The starting design is a nanobody (VHH) modelled against a CBS domain-containing protein from Calditrichota. The structures are computed, and every judgment of binding comes from a prediction of the interface, with nothing measured.

Target: MDSEKLRAPIHSLNPPTPICVNQEEKLKEVIKTMKDHHIGCVCVVDGQNKLQGIFSERDVLTRVVNKKLDTENTPVKEVMTPDPEYLFYDDEIAFALNRMHVGGFRHIPLLDLEGKPRGIISIKDIISYLIKHLKQTN

Starting design: QVQLAESGGGLVQPGGSLRLSCSASGGIIAKYTMGWYRQAPGKQRELVASIKPAGLYGTNYADSVKGRFTISRDNVEKRVYLEMNNLKPEDTAVYYCNAKRFDLEYWGQGTQVTVSS

Here is the predicted structure of the unmutated complex.
């Protein structure tokens, strides 16, 4: 019933394609990309488009602000969150909800089996999905 | 449900080599962190090596085996390997294959490795 809805694959939420930046891209440009696209998080990838980390507004606040970094010459890999929590695109929604709760994350990148970002999902996306499907079963 | 089976253990002299194999059935092990653990008599089970899910980078080794042991995976054959070189008597143990993903954890039945003259 409710557990059946949580066993649905994450792609049922139609997660948006994440904005990805190369790990060597300079911090100033990465921050500009986040501002221009109105996003709080980017996926950081290598030359093979494989996930290496995430860079978020939290990272700006904790690792960039007041650190006197040369943002024009500092690659994002030096200030990103490496080895991020992730899920696979076809994982169950239940896994996403559990991981966000345990880790306190607002967003989780979704990978294919080649390690490439295919989506990004928020707890808001999951809640919206569950509310819509509970109303449909009334 | 993942089911794991180890093979390749045996008796070998100090300085010798062995290759352990772990076959998997059920589930998609490509999503799992795979590992080798060992347990010597009277000791607690300890991590020897682990490897991240398919398509991701990362291996981890116990300090005592770095440079001598290599973990790898074969996604086509659904196998995980542990190449053990320059074996020492202290490597004597039962070696277990492990698959982990979040709260899910599966173990094989173990294979004995004995390093003795």
């Amino acid at each position: 019933m409710d557990s059946e809805k949580l066993r649905a694959p994450i792609h049922s939420l139609n997660p948006p394609t994440p904005i990805c930046v190369n790990q060597e891209e300079k911090l100033k440009e990465v921050i500009k990309t986040m501002k221009d696209h109105h996003i709080g998080c980017v996926c950081v990838v290598d030359g093979q488009n494989k996930l290496q980390g995430i860079f978020s507004e939290r990272d700006v606040l904790t690792r960039v602000v007041n650190k006197k970094l040369d943002t024009e010459n500092t690659p994002v890999k030096e200030v990103m969150t490496p080895d991020p929590e992730y899920l696979f695109y076809d994982d169950e929604i239940a896994f996403a909800l559990n991981r966000m709760h345990v880790g306190g994350f607002r967003h989780i990148p979704l990978l294919d089996l080649e390690g490439k970002p295919r989506g990004i999902i928020s707890i808001k996306d999951i809640i919206s999905y569950l509310i819509k499907h509970l109303k449909q079963t009334n | 449900q993942v089911q794991l089976a180890e093979s390749g253990g045996g008796l070998v002299q100090p300085g010798g080599s062995l290759r352990l194999s772990c076959s998997a059935s059920g589930g998609i092990i490509a999503k799992y962190t795979m590992g080798w653990y060992r347990q010597a008599p009277g000791k607690q089970r300890e991590l020897v090596a682990s490897i991240k899910p398919a398509g991701l980078y990362g291996t981890n080794y116990a300090d005592s085996v770095k440079g001598r042991f290599t973990i790898s995976r074969d996604n086509v054959e659904k196998r995980v390997y542990l190449e053990m070189n320059n074996l020492k008597p202290e490597d004597t143990a039962v070696y277990y294959c492990n698959a982990k993903r979040f709260d899910l954890e599966y173990w094989g039945q173990g294979t004995q490795v004995t390093v003795s003259s």

Numbering is sequential along each chain, without an antibody scheme. The binder sits mainly on target loops. CDR1 lies by target F88, D90, D91 and L113, while CDR2 covers target D46, K50, Q52, D83 and Y86. CDR3 reaches from target L87, F88 and D91 to the helical F95 and R99.

The first design combines G55Y and Y57H in CDR2. G55 grazes target K50, L113, E114 and G115, while Y57 hydrogen-bonds to target D46 and rests against K50 and Q52. Computationally, this binder compares unfavorably with the starting design. It has no reliable placement, and neither substitution can be blamed alone.

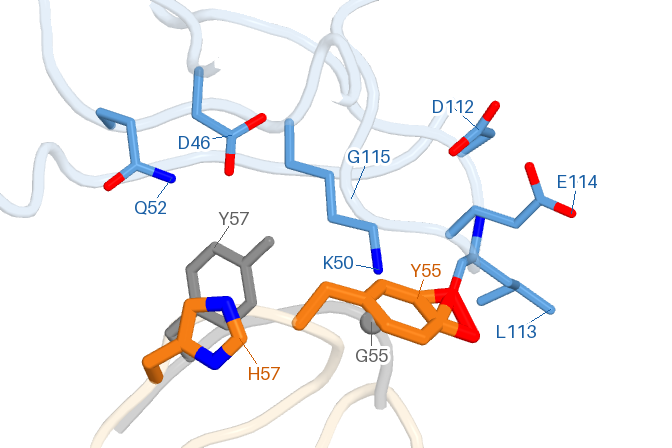
G55Y and Y57H near target D46, K50, Q52 and L113, with old side chains gray, new ones orange and target residues blue. Each close-up shows one of several predicted models, with close polar atoms joined by dashes; a bond that most other predictions lack is treated as absent in the text.

G55H alone puts a ring on the glycine beside the target's L113–G115 loop. With it, the predicted association deteriorates sharply. The pose is uncertain, but histidine may crowd the loop or restrict a backbone turn that glycine allows.

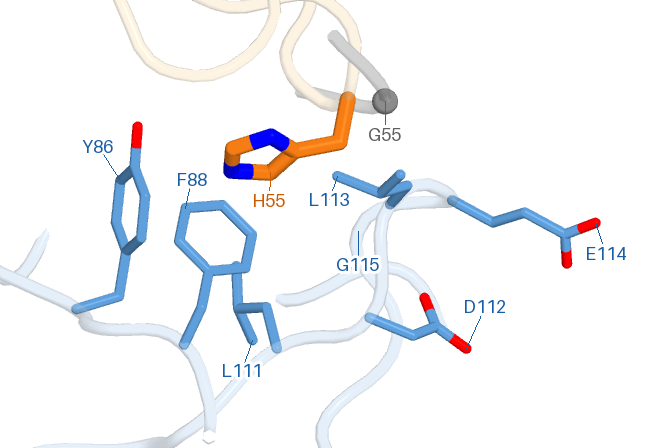
G55H near target Y86, F88 and L111–G115.

A30S adds a hydroxyl to the CDR1 alanine resting on target L113. Predicted binding is impaired. S30 only brushes L113, although binder L56 gains target G115 and Y57 gains a hydrogen bond to target Q48. A polar group probably suits the leucine surface less well.

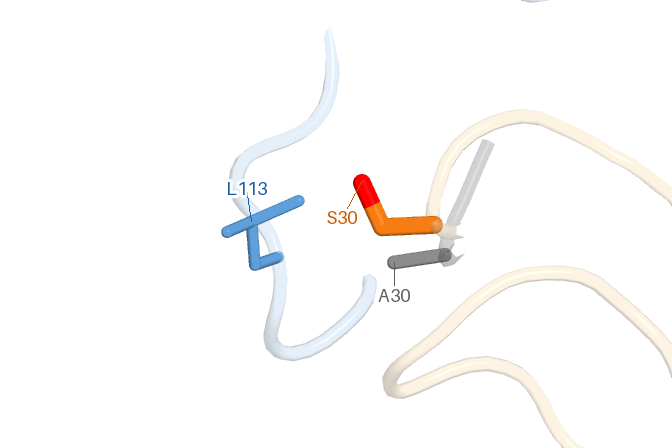
A30S beside target L113.

K31Y and Y57R replace the lysine that lies on target F88 and pairs with D90 and D91, and the tyrosine bonded to target D46. According to the prediction, the binder becomes worse at holding the target. No dependable pose emerges, though tyrosine at 31 cannot form the lysine's salt bridges.

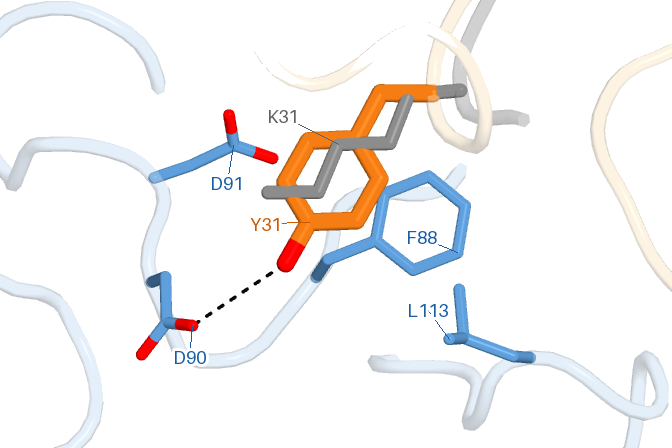
K31Y near target F88, D90 and D91.

K31R changes the same lysine, and F102M replaces the CDR3 ring lying against target L87, F95 and R99. In the calculation, this binder compares very unfavorably with the starting design. Its placement is unresolved, and retaining a positive charge at 31 is evidently not enough for this pair.

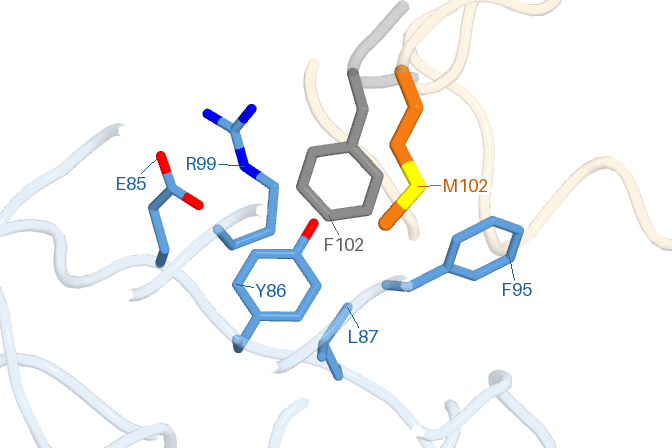
F102M near target L87, F95 and R99.

R101E reverses the charge of a CDR3 arginine that leans on target F88 and forms a salt bridge with D91. The modelled association deteriorates greatly. The binder finds no settled position, plausibly because glutamate is repelled by the aspartate that attracted arginine.

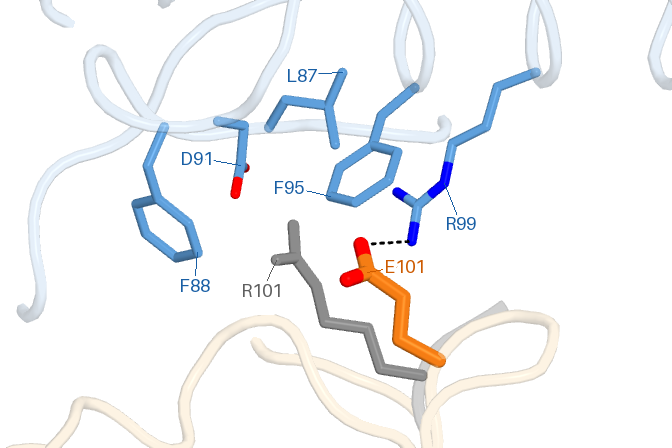
R101E near target F88 and D91.

P53W enlarges a CDR2 proline in faint contact with target Y86 and F88, while F102G removes the ring beside target F95. Binding is predicted to be impaired. With no trustworthy pose, crowding at 53 and lost nonpolar contact at 102 both remain possible causes.

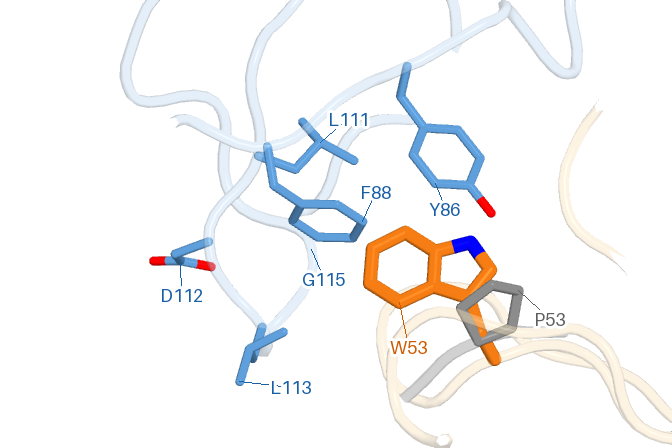
P53W near target Y86, F88 and L113.

K31M and D103L neutralize the lysine paired with target D90 and D91 and a CDR3 aspartate with no lasting target contact. The prediction makes this binder much worse at holding the target. Its pose is uncertain. Methionine keeps a long side chain without the charge, which may matter, but D103L could also contribute.

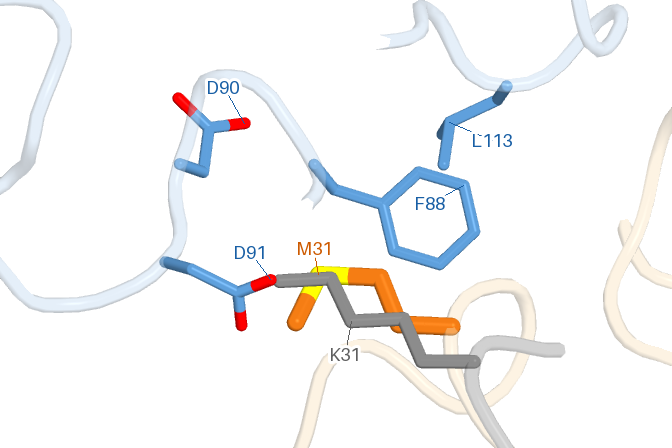
K31M near target F88, D90 and D91.

K31S alone shortens the side chain spanning target F88, D90 and D91. Computationally, it compares very poorly with the starting design. No reliable pose is found, but the isolated substitution suggests that lysine's reach, charge or both are important here.

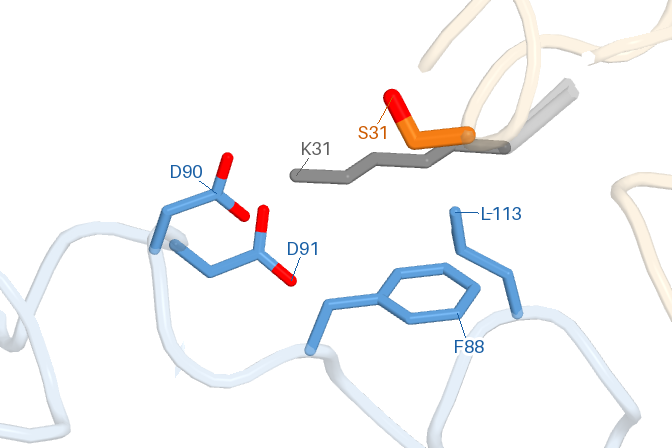
K31S near target F88, D90 and D91.

Y57L replaces the tyrosine contacting target D46, K50 and Q52. The predicted association deteriorates. L57 makes no persistent target contact, probably because it lacks both the reach and the hydroxyl needed on this polar surface.

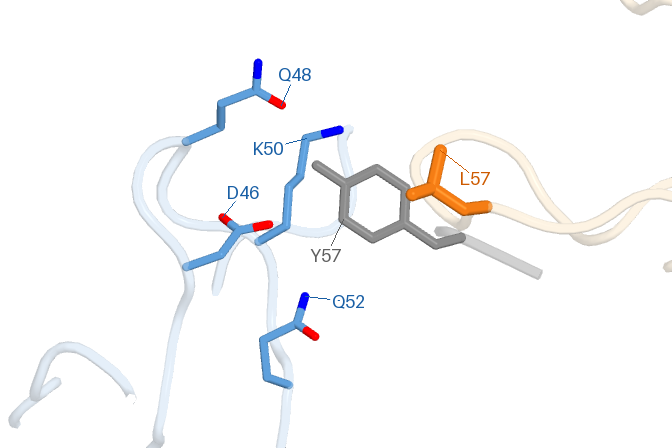
Y57L near target D46, K50 and Q52.

A54V enlarges a CDR2 alanine that just reaches target L113. Modelled binding is impaired. V54 touches target L113 and E114 only lightly, and binder Y57 gains a hydrogen bond to target Q48. These contacts do not explain the loss, although a branched residue may strain the loop.

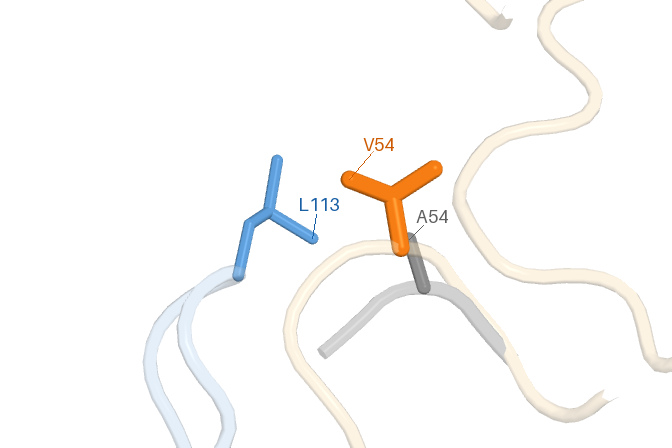
A54V beside target L113.

G55L and Y57D replace the glycine skimming the target's L113–G115 loop and the tyrosine bonded to target D46. According to the prediction, the binder holds the target less well. In a shifted pose, L55 lies against target Y86, F88, L111 and L113–G115, and binder F102 gains target E85. However, D57 makes no steady contact and binder L56 leaves target Y86. The new packing apparently fails to offset these losses.

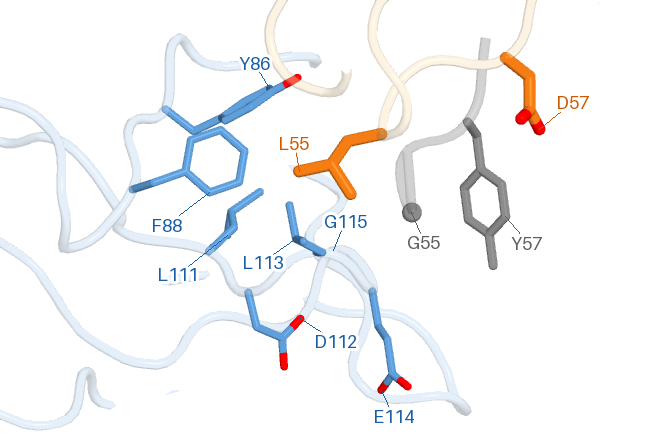
G55L and Y57D, with target Y86, F88 and L111–G115.

A54L and G55I enlarge adjacent residues that both lightly touch target L113. The computed binding compares unfavorably with that of the starting design, still the best design so far. The pose is unresolved, and this stretch of CDR2 may tolerate bulk poorly.

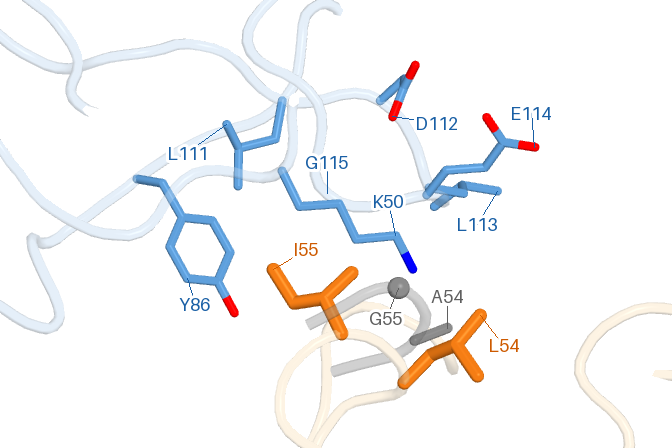
A54L and G55I near target K50, Y86 and L113.

A54G removes the methyl group that grazes target L113. The predicted association improves, and this becomes the best design so far. The G54 backbone hydrogen-bonds to target K50, binder P53 settles on target F88, and binder L56 gains target L51 and G115. Binder Y57 gives up its hydrogen bond to target D46 and its contact with K50. Glycine probably lets CDR2 take a closer-fitting shape, consistent with the results for larger residues at 54.

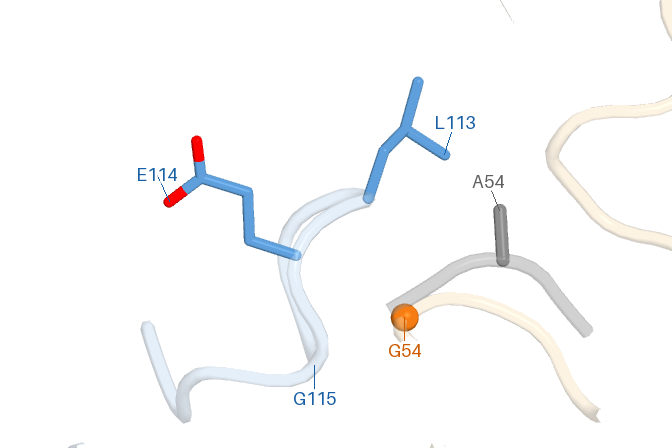
A54G near target L113, E114 and G115.

With A54G carried forward, F102V shrinks the ring that now contacts target E85, L87, F95 and R99. Predicted binding is about preserved, and the best design so far is unchanged. V102 retains only target F95, while binder K31 gains target L113. Much of the ring's contact therefore seems dispensable.

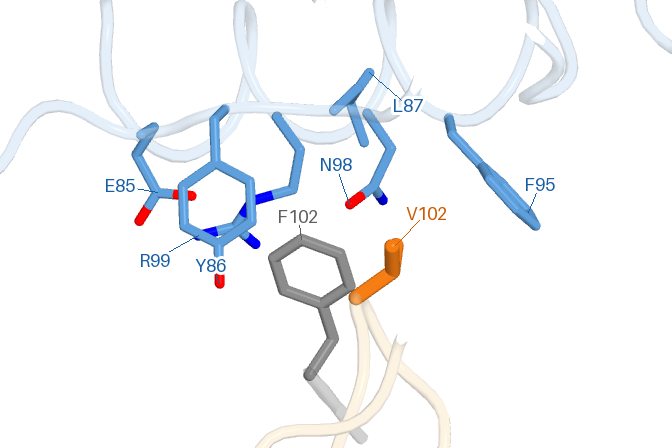
F102V near target E85, L87, F95 and R99.

L56I and F102L are next made on the A54G design, where L56 rests on target L51, Y86 and G115, and F102 spans target E85, L87, F95 and R99. The prediction makes this binder better at holding the target, and both substitutions are kept. I56 retains target Y86 and G115, and L102 retains F95. Binder Y57 picks up target L51, and binder K31 gains target L113 but loses its salt bridge to D91. The aliphatic residues may fit their aromatic neighbors better, but neither can be credited alone.

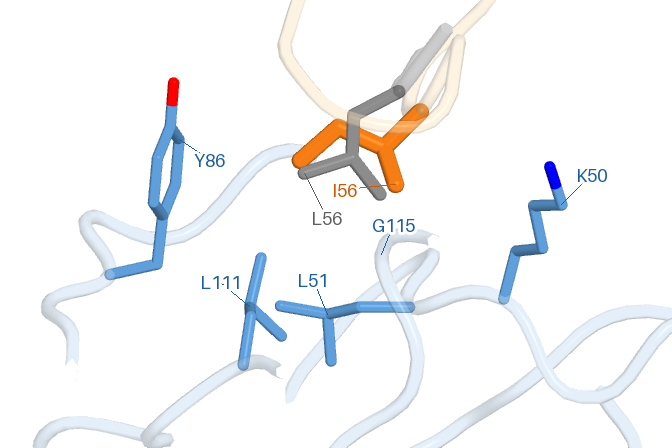
L56I near target L51, Y86 and G115.

Y57L and L102Y are made on this new best design. Y57 here contacts target L51, Q52, D83, P84 and Y86 and hydrogen-bonds to the P84 backbone, while L102 touches target F95. Computationally, the pair compares very unfavorably with the best design so far. The pose shifts, and Y102 meets target E85, F95 and R99 and hydrogen-bonds to the Y86 backbone. Binder R101 gains target F95, and binder K31 and D103 form salt bridges with target D91 and R99, respectively. However, L57 has no stable contact, and binder K31, P53 and G54 lose target L113, Y86 and K50, respectively. The weakened CDR2 contacts probably outweigh the CDR3 gains, though the substitutions are not separated here.

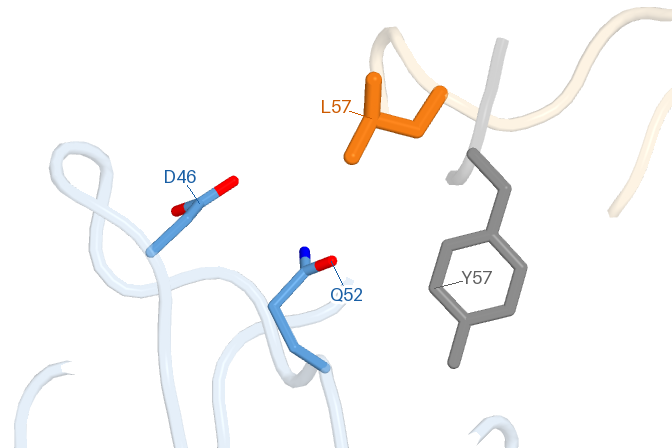
Y57L near target D46 and Q52, with the old binder laid onto the new pose.

The best design overall carries A54G, L56I and F102L. Its predicted binding is far better than that of the starting design, and its modelled interface is moderately confident.

Final design: QVQLAESGGGLVQPGGSLRLSCSASGGIIAKYTMGWYRQAPGKQRELVASIKPGGIYGTNYADSVKGRFTISRDNVEKRVYLEMNNLKPEDTAVYYCNAKRLDLEYWGQGTQVTVSS

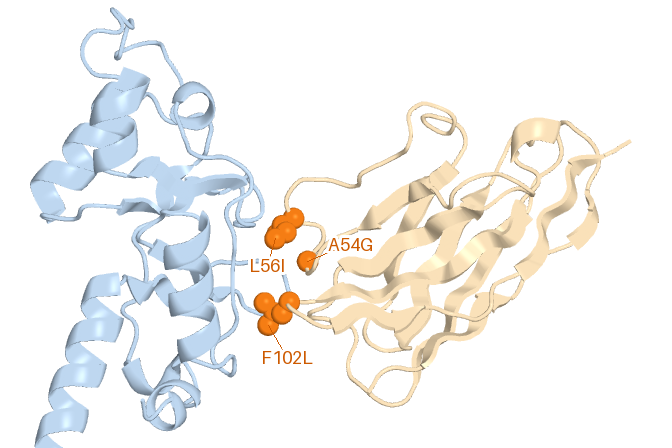
The final complex, with the target pale blue, the binder pale orange and side chains that differ from the start as orange spheres.

Against this target, the predictions favor long, positive side chains at binder positions 31 and 101, where lysine and arginine lie on target F88 and pair with D90 and D91, respectively. They favor alanine at 30 against target L113, and glycines at 54 and 55, with the G54 backbone bonded to target K50. Tyrosine is preferred at 57, covering target L51, Q52 and Y86 and bonding to the P84 backbone. Binder P53 and I56 supply nonpolar contact around target Y86, and a medium aliphatic residue at 102 appears sufficient for target F95. The predictions disfavor serine at 30 or 31, a negative charge at 101, bulk at 54 or 55, and loss of the tyrosine at 57, even when new contacts appear elsewhere.